# Nanobody design against a bacterial PC4 C-terminal domain protein

The surface covered by the nanobody is a stretch of helix, together with a neighbouring strand and loop, on a bacterial transcriptional coactivator p15 (PC4) C-terminal domain-containing protein. All structures and binding effects described here are computed, and none is measured.

Target sequence: MPFEPEKDKLLKEWKCEETGLIVSINQYANGQPKVQIGPRILKKQDGTDRAPAKAGRLSMEDMSWLYDIIDEIRDELAARVRPE

Starting nanobody: QVQLQESGGGLVQAGGSLTLSCAVSGLSISFLEIGWFRQAPGKEREFVAAIHVSKGETYYTDSVKGRFTISRDNAKNTVFLQMNSLKPEDTAVYYCAAVFTGPRVDYSSESTYNYWGQGTQVTVSS

Predicted structure:
């Protein structure tokens, strides 16, 4: 079955303003919630958004930011996953 | 090319105050943990203070608690060390150091830090 974007529900989102990296918790259809790393949305020089890109390879800046929020991400995911 | 530049050192009388600055170029300090170390003549370099920049958590060696305050100004991409009630034993070259935030940061160990400034001399006269 192809991916159906309308069945993908955004539950929570974190954005790093400096790098454009976005982390979210999504639930596809009736599945378990999962963490998505990406997209990356950078700014043009005039302040408008560039087209979304995949997160790609993560820099040390990305890793530092993820470290700072990883406990919150884990807690938010844990609150939403079902035991079975 | 991350670079650290200390400034604000000088000669001051005992009981006086100085503010040291650690200006960072090459990336935002919000990704870093930044520490101050000092080395007096003939002594090993020792930990003074550190800050987890994004969370604002601070750490101090016992001998400077209550006298020194580490802080940051994200807009200036700079960390400061406010030194009050200075004593002759505070005389040293002061270095700022930085590392990316992570789970293995021992703030008091020199080996934790990957980036170092050149140092600024602080001399406290009696």
């Amino acid at each position: 079955m192809p991916f159906e974007p309308e069945k993908d529900k955004l539950l929570k989102e974190w954005k790093c303003e400096e790098t454009g990296l976005i982390v979210s918790i999504n639930q596809y259809a009736n599945g378990q919630p999962k963490v998505q790393i990406g997209p990356r949305i950078l700014k043009k020089q005039d302040g408008t958004d560039r087209a979304p890109a995949k997160a790609g390879r993560l820099s040390m800046e990305d890793m530092s930011w993820l470290y700072d929020i990883i406990d919150e991400i884990r807690d938010e995911l844990a609150a939403r996953v079902r035991p079975e | 090319q991350v670079q650290l530049q200390e400034s604000g050192g000088g000669l001051v009388q005992a009981g006086g105050s100085l503010t040291l600055s650690c200006a960072v170029s090459g990336l935002s300090i919000s990704f870093l943990e930044i520490g101050w170390f000092r080395q007096a003549p003939g002594k090993e370099r020792e930990f003074v203070a550190a800050i987890h920049v994004s969370k604002g958590e601070t750490y101090y060696t016992d001998s400077v608690k209550g006298r020194f305050t580490i802080s940051r100004d994200n807009a200036k991409n700079t960390v400061f060390l406010q030194m009050n009630s200075l004593k002759p034993e505070d005389t040293a070259v002061y270095y700022c150091a930085a590392v990316f935030t992570g789970p293995r940061v021992d703030y008091s160990s020199e080996s934790t830090y990957n980036y170092w400034g050149q140092g600024t001399q602080v001399t406290v006269s009696s």

Numbering runs sequentially along each chain and follows no antibody scheme. On the target, the helix contributes M60, E61, S64, W65, Y67 and D68, the strand C16, and the loop E18 and T19. All mutations are in the nanobody. Each variant is built on the running best and compared with it.

## 1. S30R + G102D

S30R + G102D is predicted to impair binding. The mutations add a positive charge to CDR1 and a negative one to CDR3. Neither the starting design nor this variant can be placed reliably on the target, so there are no contacts to explain the difference.

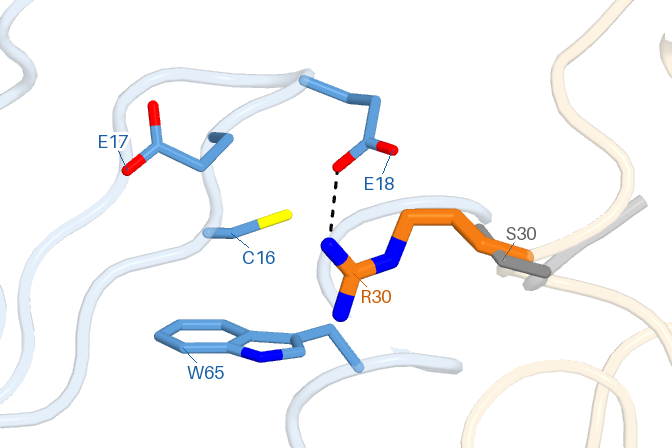
S30R near target C16, E17, E18 and W65, with the old side chain in gray, the new one in orange and target residues in blue. Throughout, dashed lines are the polar contacts of just the one model drawn; the text follows the consensus of the predictions, so the two can differ.

## 2. T101Q

With T101Q, the nanobody comes out behind the starting design in the prediction. Glutamine gives this CDR3 position a longer polar side chain, but the binding mode remains uncertain and the cause cannot be traced.

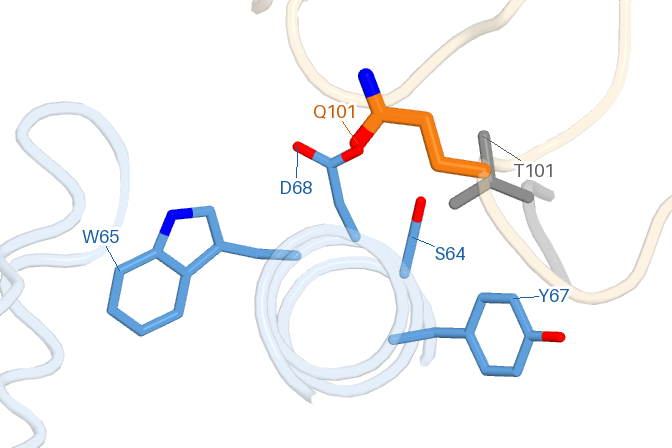
T101Q with target S64, W65, Y67 and D68.

## 3. G102M + P103A

G102M + P103A is expected to reduce affinity. Replacing a flexible glycine and a rigid proline together could change how CDR3 bends, although the model offers no dependable geometry to check this against.

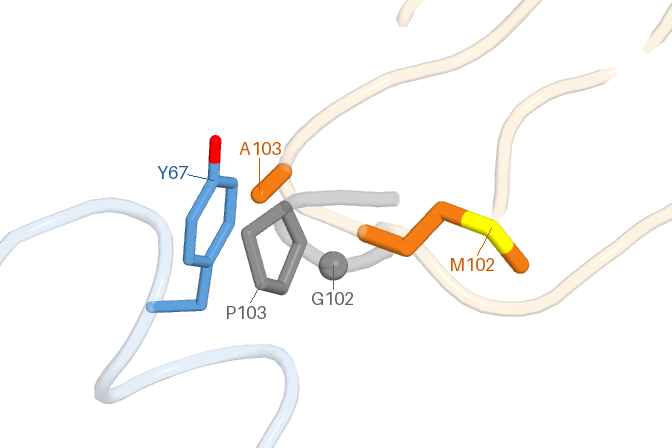
G102M + P103A beside target Y67.

## 4. S30T + F31L + F100Y

The variant S30T + F31L + F100Y is predicted to bind more weakly. It adds a methyl group and removes an aromatic ring in CDR1, and adds a hydroxyl in CDR3. Its placement is again unresolved, and the starting design remains the running best.

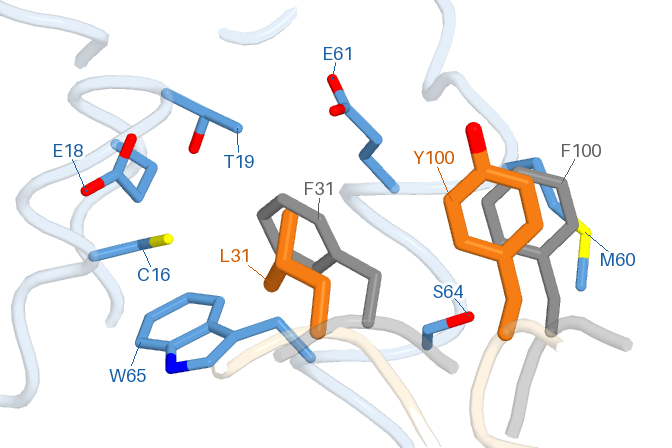
F31L + F100Y among target C16, E18, M60, E61, S64 and W65.

## 5. H52R

H52R, in CDR2, is predicted to improve binding greatly. The nanobody now settles into a defined position, with R52 forming a salt bridge to target D68. Arginine is longer than histidine and reliably charged, which probably lets it anchor the loop to this carboxylate.

In this arrangement, the nanobody's F31 lies against target C16, E18, E61 and S64, its F100 against M60 and E61, and its T101 and P103 against Y67. H52R is carried forward as the running best.

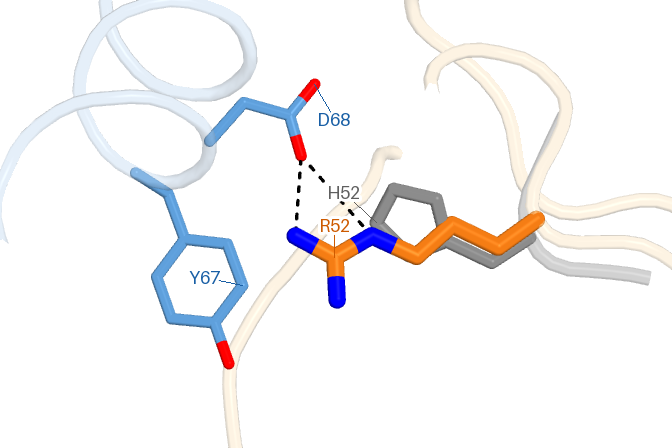
H52R with target Y67 and D68.

## 6. S28H + F31I

S28H + F31I is predicted to be severely damaging. In the running best, S28 only grazes target E18, while F31 spans the strand, loop and helix and hydrogen-bonds through its backbone to target S64. The variant has no well-defined binding mode. A branched isoleucine may fill that space less well than a flat ring, though the larger histidine could also be responsible.

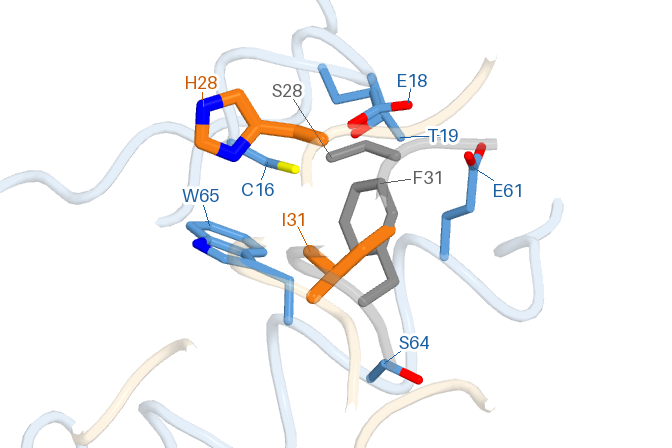
S28H + F31I with target C16, E18, T19, E61, S64 and W65.

## 7. F100Y

F100Y is predicted to be tolerated, leaving binding about the same. Tyrosine keeps the phenylalanine's contacts with target M60 and E61 and adds a hydrogen bond to E61, and the nanobody's L27 also comes to rest against E61. The new bond may do little more than replace bonds to water. The mutation is not kept.

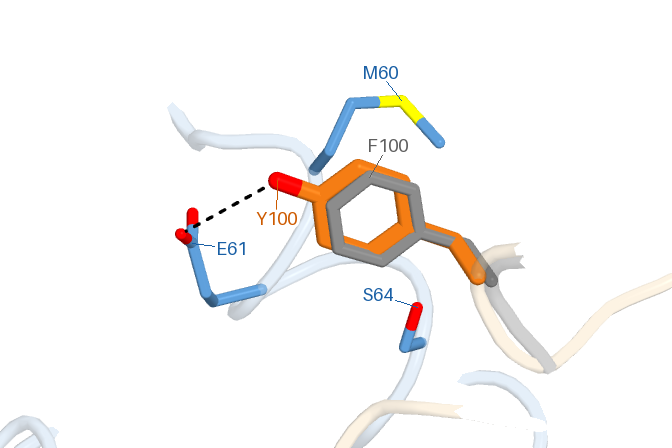
F100Y alongside target M60, E61 and S64.

## 8. F31Y + R52W + P103L

F31Y + R52W + P103L falls far behind in the prediction, and the complex is no longer modelled with confidence. The mutations alter the ring nestled between target C16 and the helix, the salt bridge to target D68, and the proline against target Y67. Tryptophan cannot supply the charge that paired with D68, a plausible cause, but the effects are not separated.

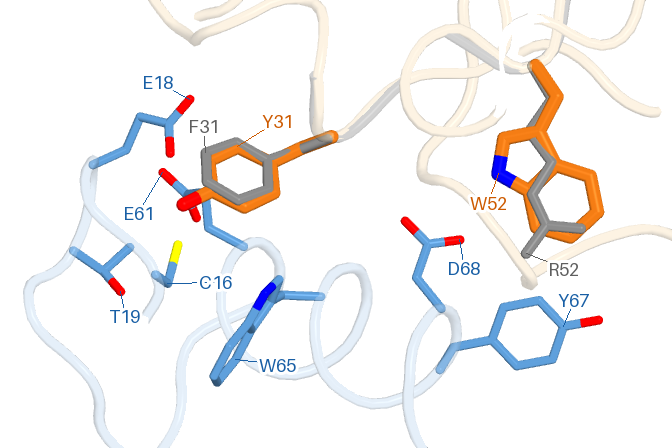
F31Y + R52W, laid onto the earlier design's pose, with target C16, E18, E61, W65, Y67 and D68.

## 9. K55S + F100W + G102Y

K55S + F100W + G102Y is expected to reduce affinity sharply. Beforehand, K55 in CDR2 leans on target D68, F100 covers target M60 and E61, and G102 just reaches target Y67. Afterwards no reliable placement remains. Removing a positive charge near D68 and adding bulk at two CDR3 positions could each contribute.

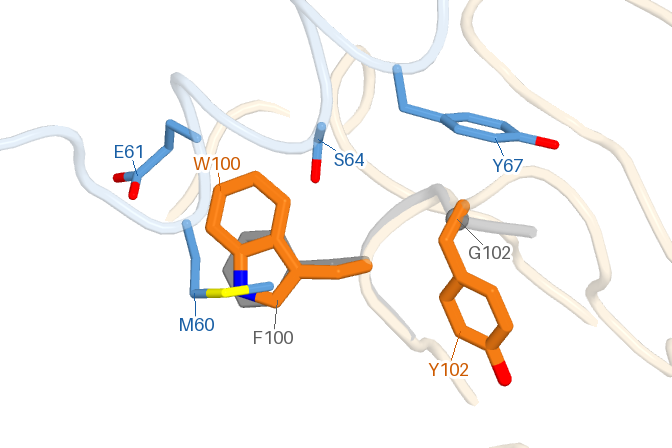
F100W + G102Y, laid onto the earlier design's pose, with target M60, E61, S64 and Y67.

## 10. F31K + T101V

The F31K + T101V variant is predicted to bind much more weakly, and its position on the target becomes uncertain. Lysine might seem to suit target E18 and E61, but it lacks the broad face that F31 presents to them. Valine removes the hydroxyl of T101, a residue that touches target Y67 and makes a backbone hydrogen bond to S64. Either change could account for the loss.

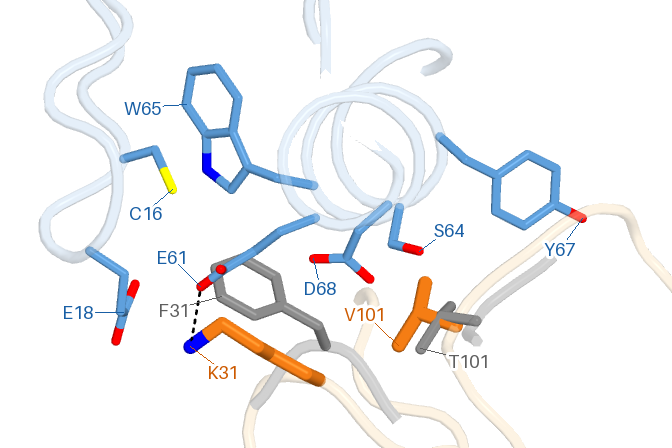
F31K + T101V with target C16, E18, E61, S64, Y67 and D68.

## 11. G102Y

G102Y alone is predicted to impair binding heavily. Tyrosine brushes target Y67 just as lightly as glycine does, so the contacts do not explain the result. CDR3 may need a backbone shape here that glycine adopts most easily, which would fit the setbacks of the earlier variants that replace it.

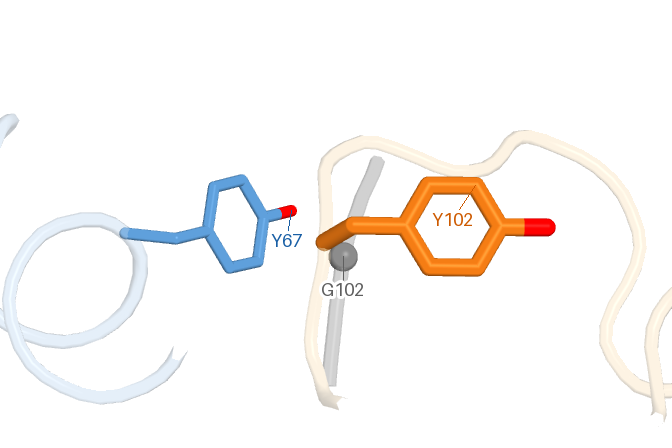
G102Y next to target Y67.

## 12. E33M + V105I

E33M + V105I leaves predicted binding essentially unchanged. Neither position 33 in CDR1 nor position 105 in CDR3 makes lasting contact with the target, before or after. Elsewhere, L27 meets target E61, and R52 gains a contact with target Y67 while T101 loses one. The running best still carries only H52R.

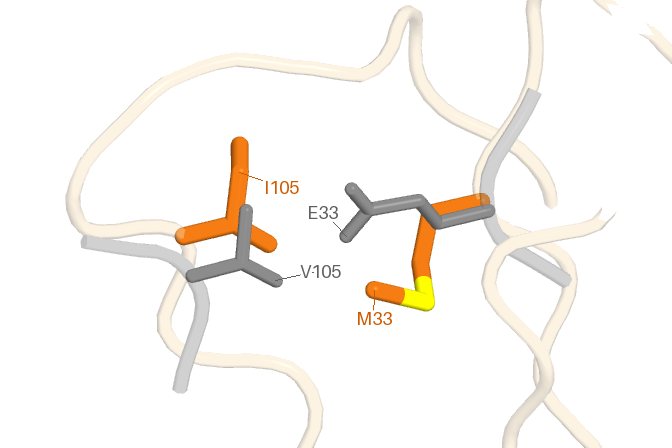
E33M + V105I, with no target residue close enough to be drawn.

## 13. E33M + T101Q

E33M + T101Q is expected to enhance affinity. T101 touches target Y67 and bonds to S64 through its own backbone. Q101 lies along both residues and hydrogen-bonds to the backbone of S64 and to target D68, a span that suits a long, neutral amide. M33 stays off the target, and the L27 and R52 contacts seen in variant 12 reappear.

Since E33M gave no predicted gain alongside V105I, glutamine is the likelier source, though it is not tested alone on this background. It came out behind in variant 2, so its value may depend on R52, M33 or both. The two mutations join the running best.

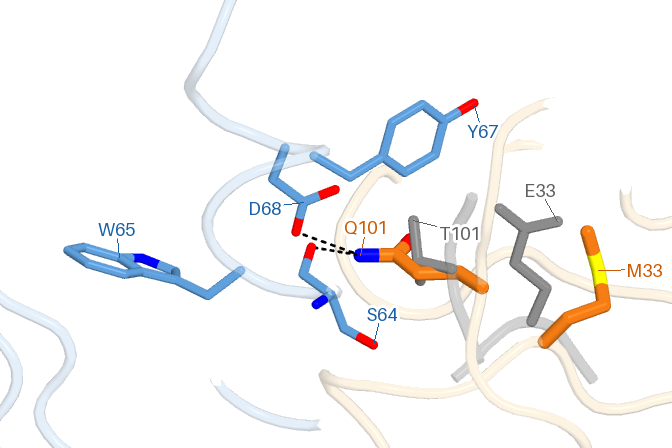
E33M + T101Q with target S64, W65, Y67 and D68.

## 14. Q101E

A large loss of binding is predicted for Q101E, and the defined pose disappears. Glutamate is nearly the same shape as glutamine, but its side chain cannot donate hydrogen bonds to the backbone of target S64 or to D68. It also brings a negative charge close to D68. Lost bonds and repulsion together are a likely explanation.

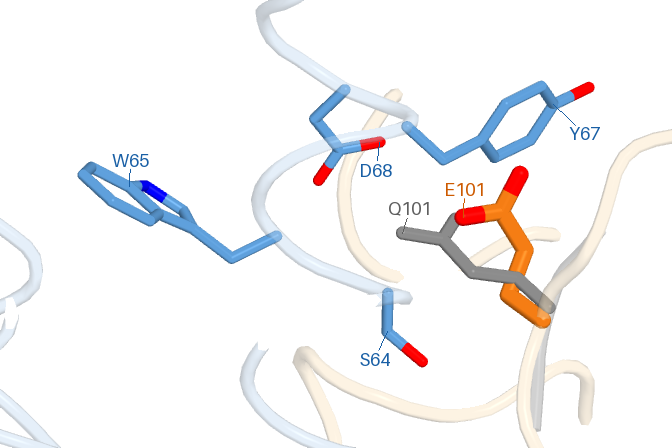
Q101E, laid onto the earlier design's pose, with target S64, W65, Y67 and D68.

## 15. G26K + S109D

G26K + S109D comes out level with the running best in the prediction. Position 26 in CDR1 and position 109 in CDR3 have no persistent target contact with either the old or the new residues, so the added charges probably face solvent. The pair is not carried forward.

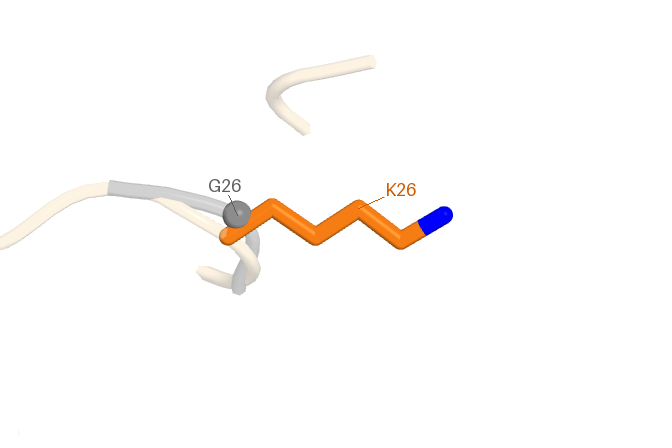
G26K, with no target residue near enough to be drawn.

## 16. L27Y + F100M + G102V

L27Y + F100M + G102V is predicted to be highly damaging, with no trustworthy placement left. It enlarges the leucine touching target E61, removes the ring over target M60 and E61, and replaces the glycine near target Y67. Given variant 11, losing the glycine may be enough, so this says little about the other two mutations.

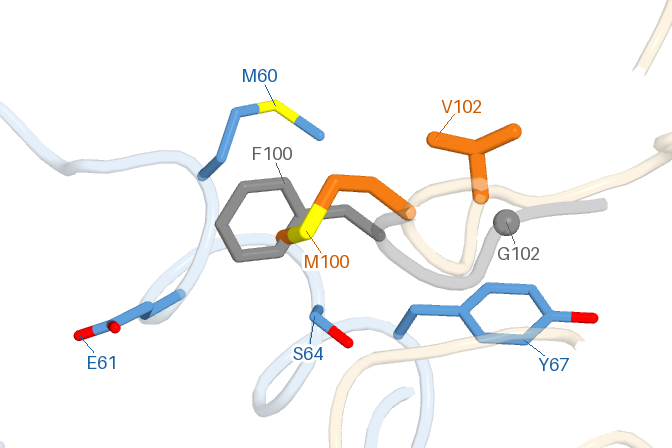
F100M + G102V with target M60, E61, S64 and Y67.

## 17. G26K + L27T + V105I

G26K + L27T + V105I is predicted to bind more tightly. Where L27 merely rests against target E61, T27 hydrogen-bonds to it, and a small hydroxyl-bearing side chain is a natural partner for a carboxylate. K26 now makes slight contact with E61, while I105 remains clear of the target.

G26K and V105I each appeared in a neutral pair, which points toward L27T without isolating it. All three mutations enter the running best.

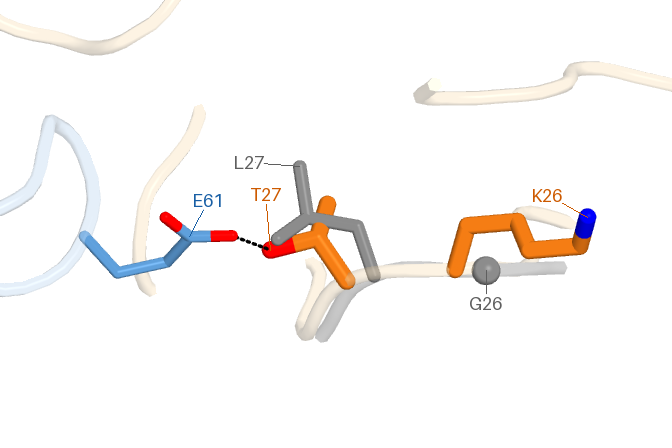
G26K + L27T beside target E61.

## 18. S54R + P103M

S54R + P103M comes out far behind in the prediction. In CDR2, S54 hydrogen-bonds to target D68, whereas R54 forms salt bridges to target E18 and D68 and lies against W65. K55 also gains a hydrogen bond to the backbone of D68.

The losses are concentrated around target Y67 and S64. M103 only skims Y67, on which proline sat, and R52 loses its contact with that ring. Q101 no longer lies along S64 or bonds to its backbone, and bonds to it through its own backbone instead. Arginine may displace its neighbours, or removing proline may loosen CDR3. Neither mutation is kept.

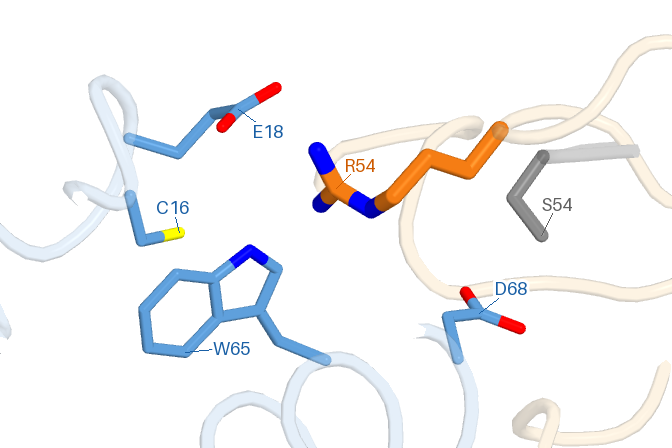
S54R with target C16, E18, W65 and D68.

## What this target wants from a binder

The overall best is variant 17, which carries G26K + L27T + E33M + H52R + T101Q + V105I. It is predicted to bind far more tightly than the starting design, and its interface is modelled with moderate confidence.

Final nanobody: QVQLQESGGGLVQAGGSLTLSCAVSKTSISFLMIGWFRQAPGKEREFVAAIRVSKGETYYTDSVKGRFTISRDNAKNTVFLQMNSLKPEDTAVYYCAAVFQGPRIDYSSESTYNYWGQGTQVTVSS

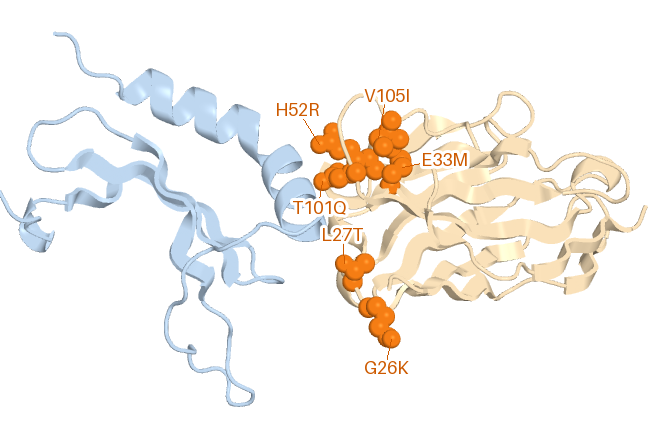
The whole final complex, with the target in pale blue, the nanobody in pale orange and side chains that differ from the start as orange spheres.

The predictions favor surrounding target D68 with positive and hydrogen-bond-donating groups. Arginine at nanobody position 52 has the clearest support, pairing with D68 and touching Y67. S54, K55 and a neutral glutamine at 101 complete the group, with Q101 also reaching target S64.

On the other side of the site, the preferred design keeps F31 against target C16, E18, T19, E61 and S64, although position 31 is never changed alone. An aromatic ring at 100 covers target M60 and E61, with phenylalanine and tyrosine about equal. Small hydroxyl side chains, T27 and S30, bond to target E61 and E18 respectively. In CDR3, the predictions favor keeping glycine at 102 and, less certainly, proline at 103 against target Y67.

The clearest things to avoid are a negative charge at 101 and a bulky side chain at 102. Extra contacts are not enough on their own: an added hydrogen bond at 100 brings no predicted gain, and new salt bridges at 54 do not make up for a variant that loosens the contacts with target S64 and Y67.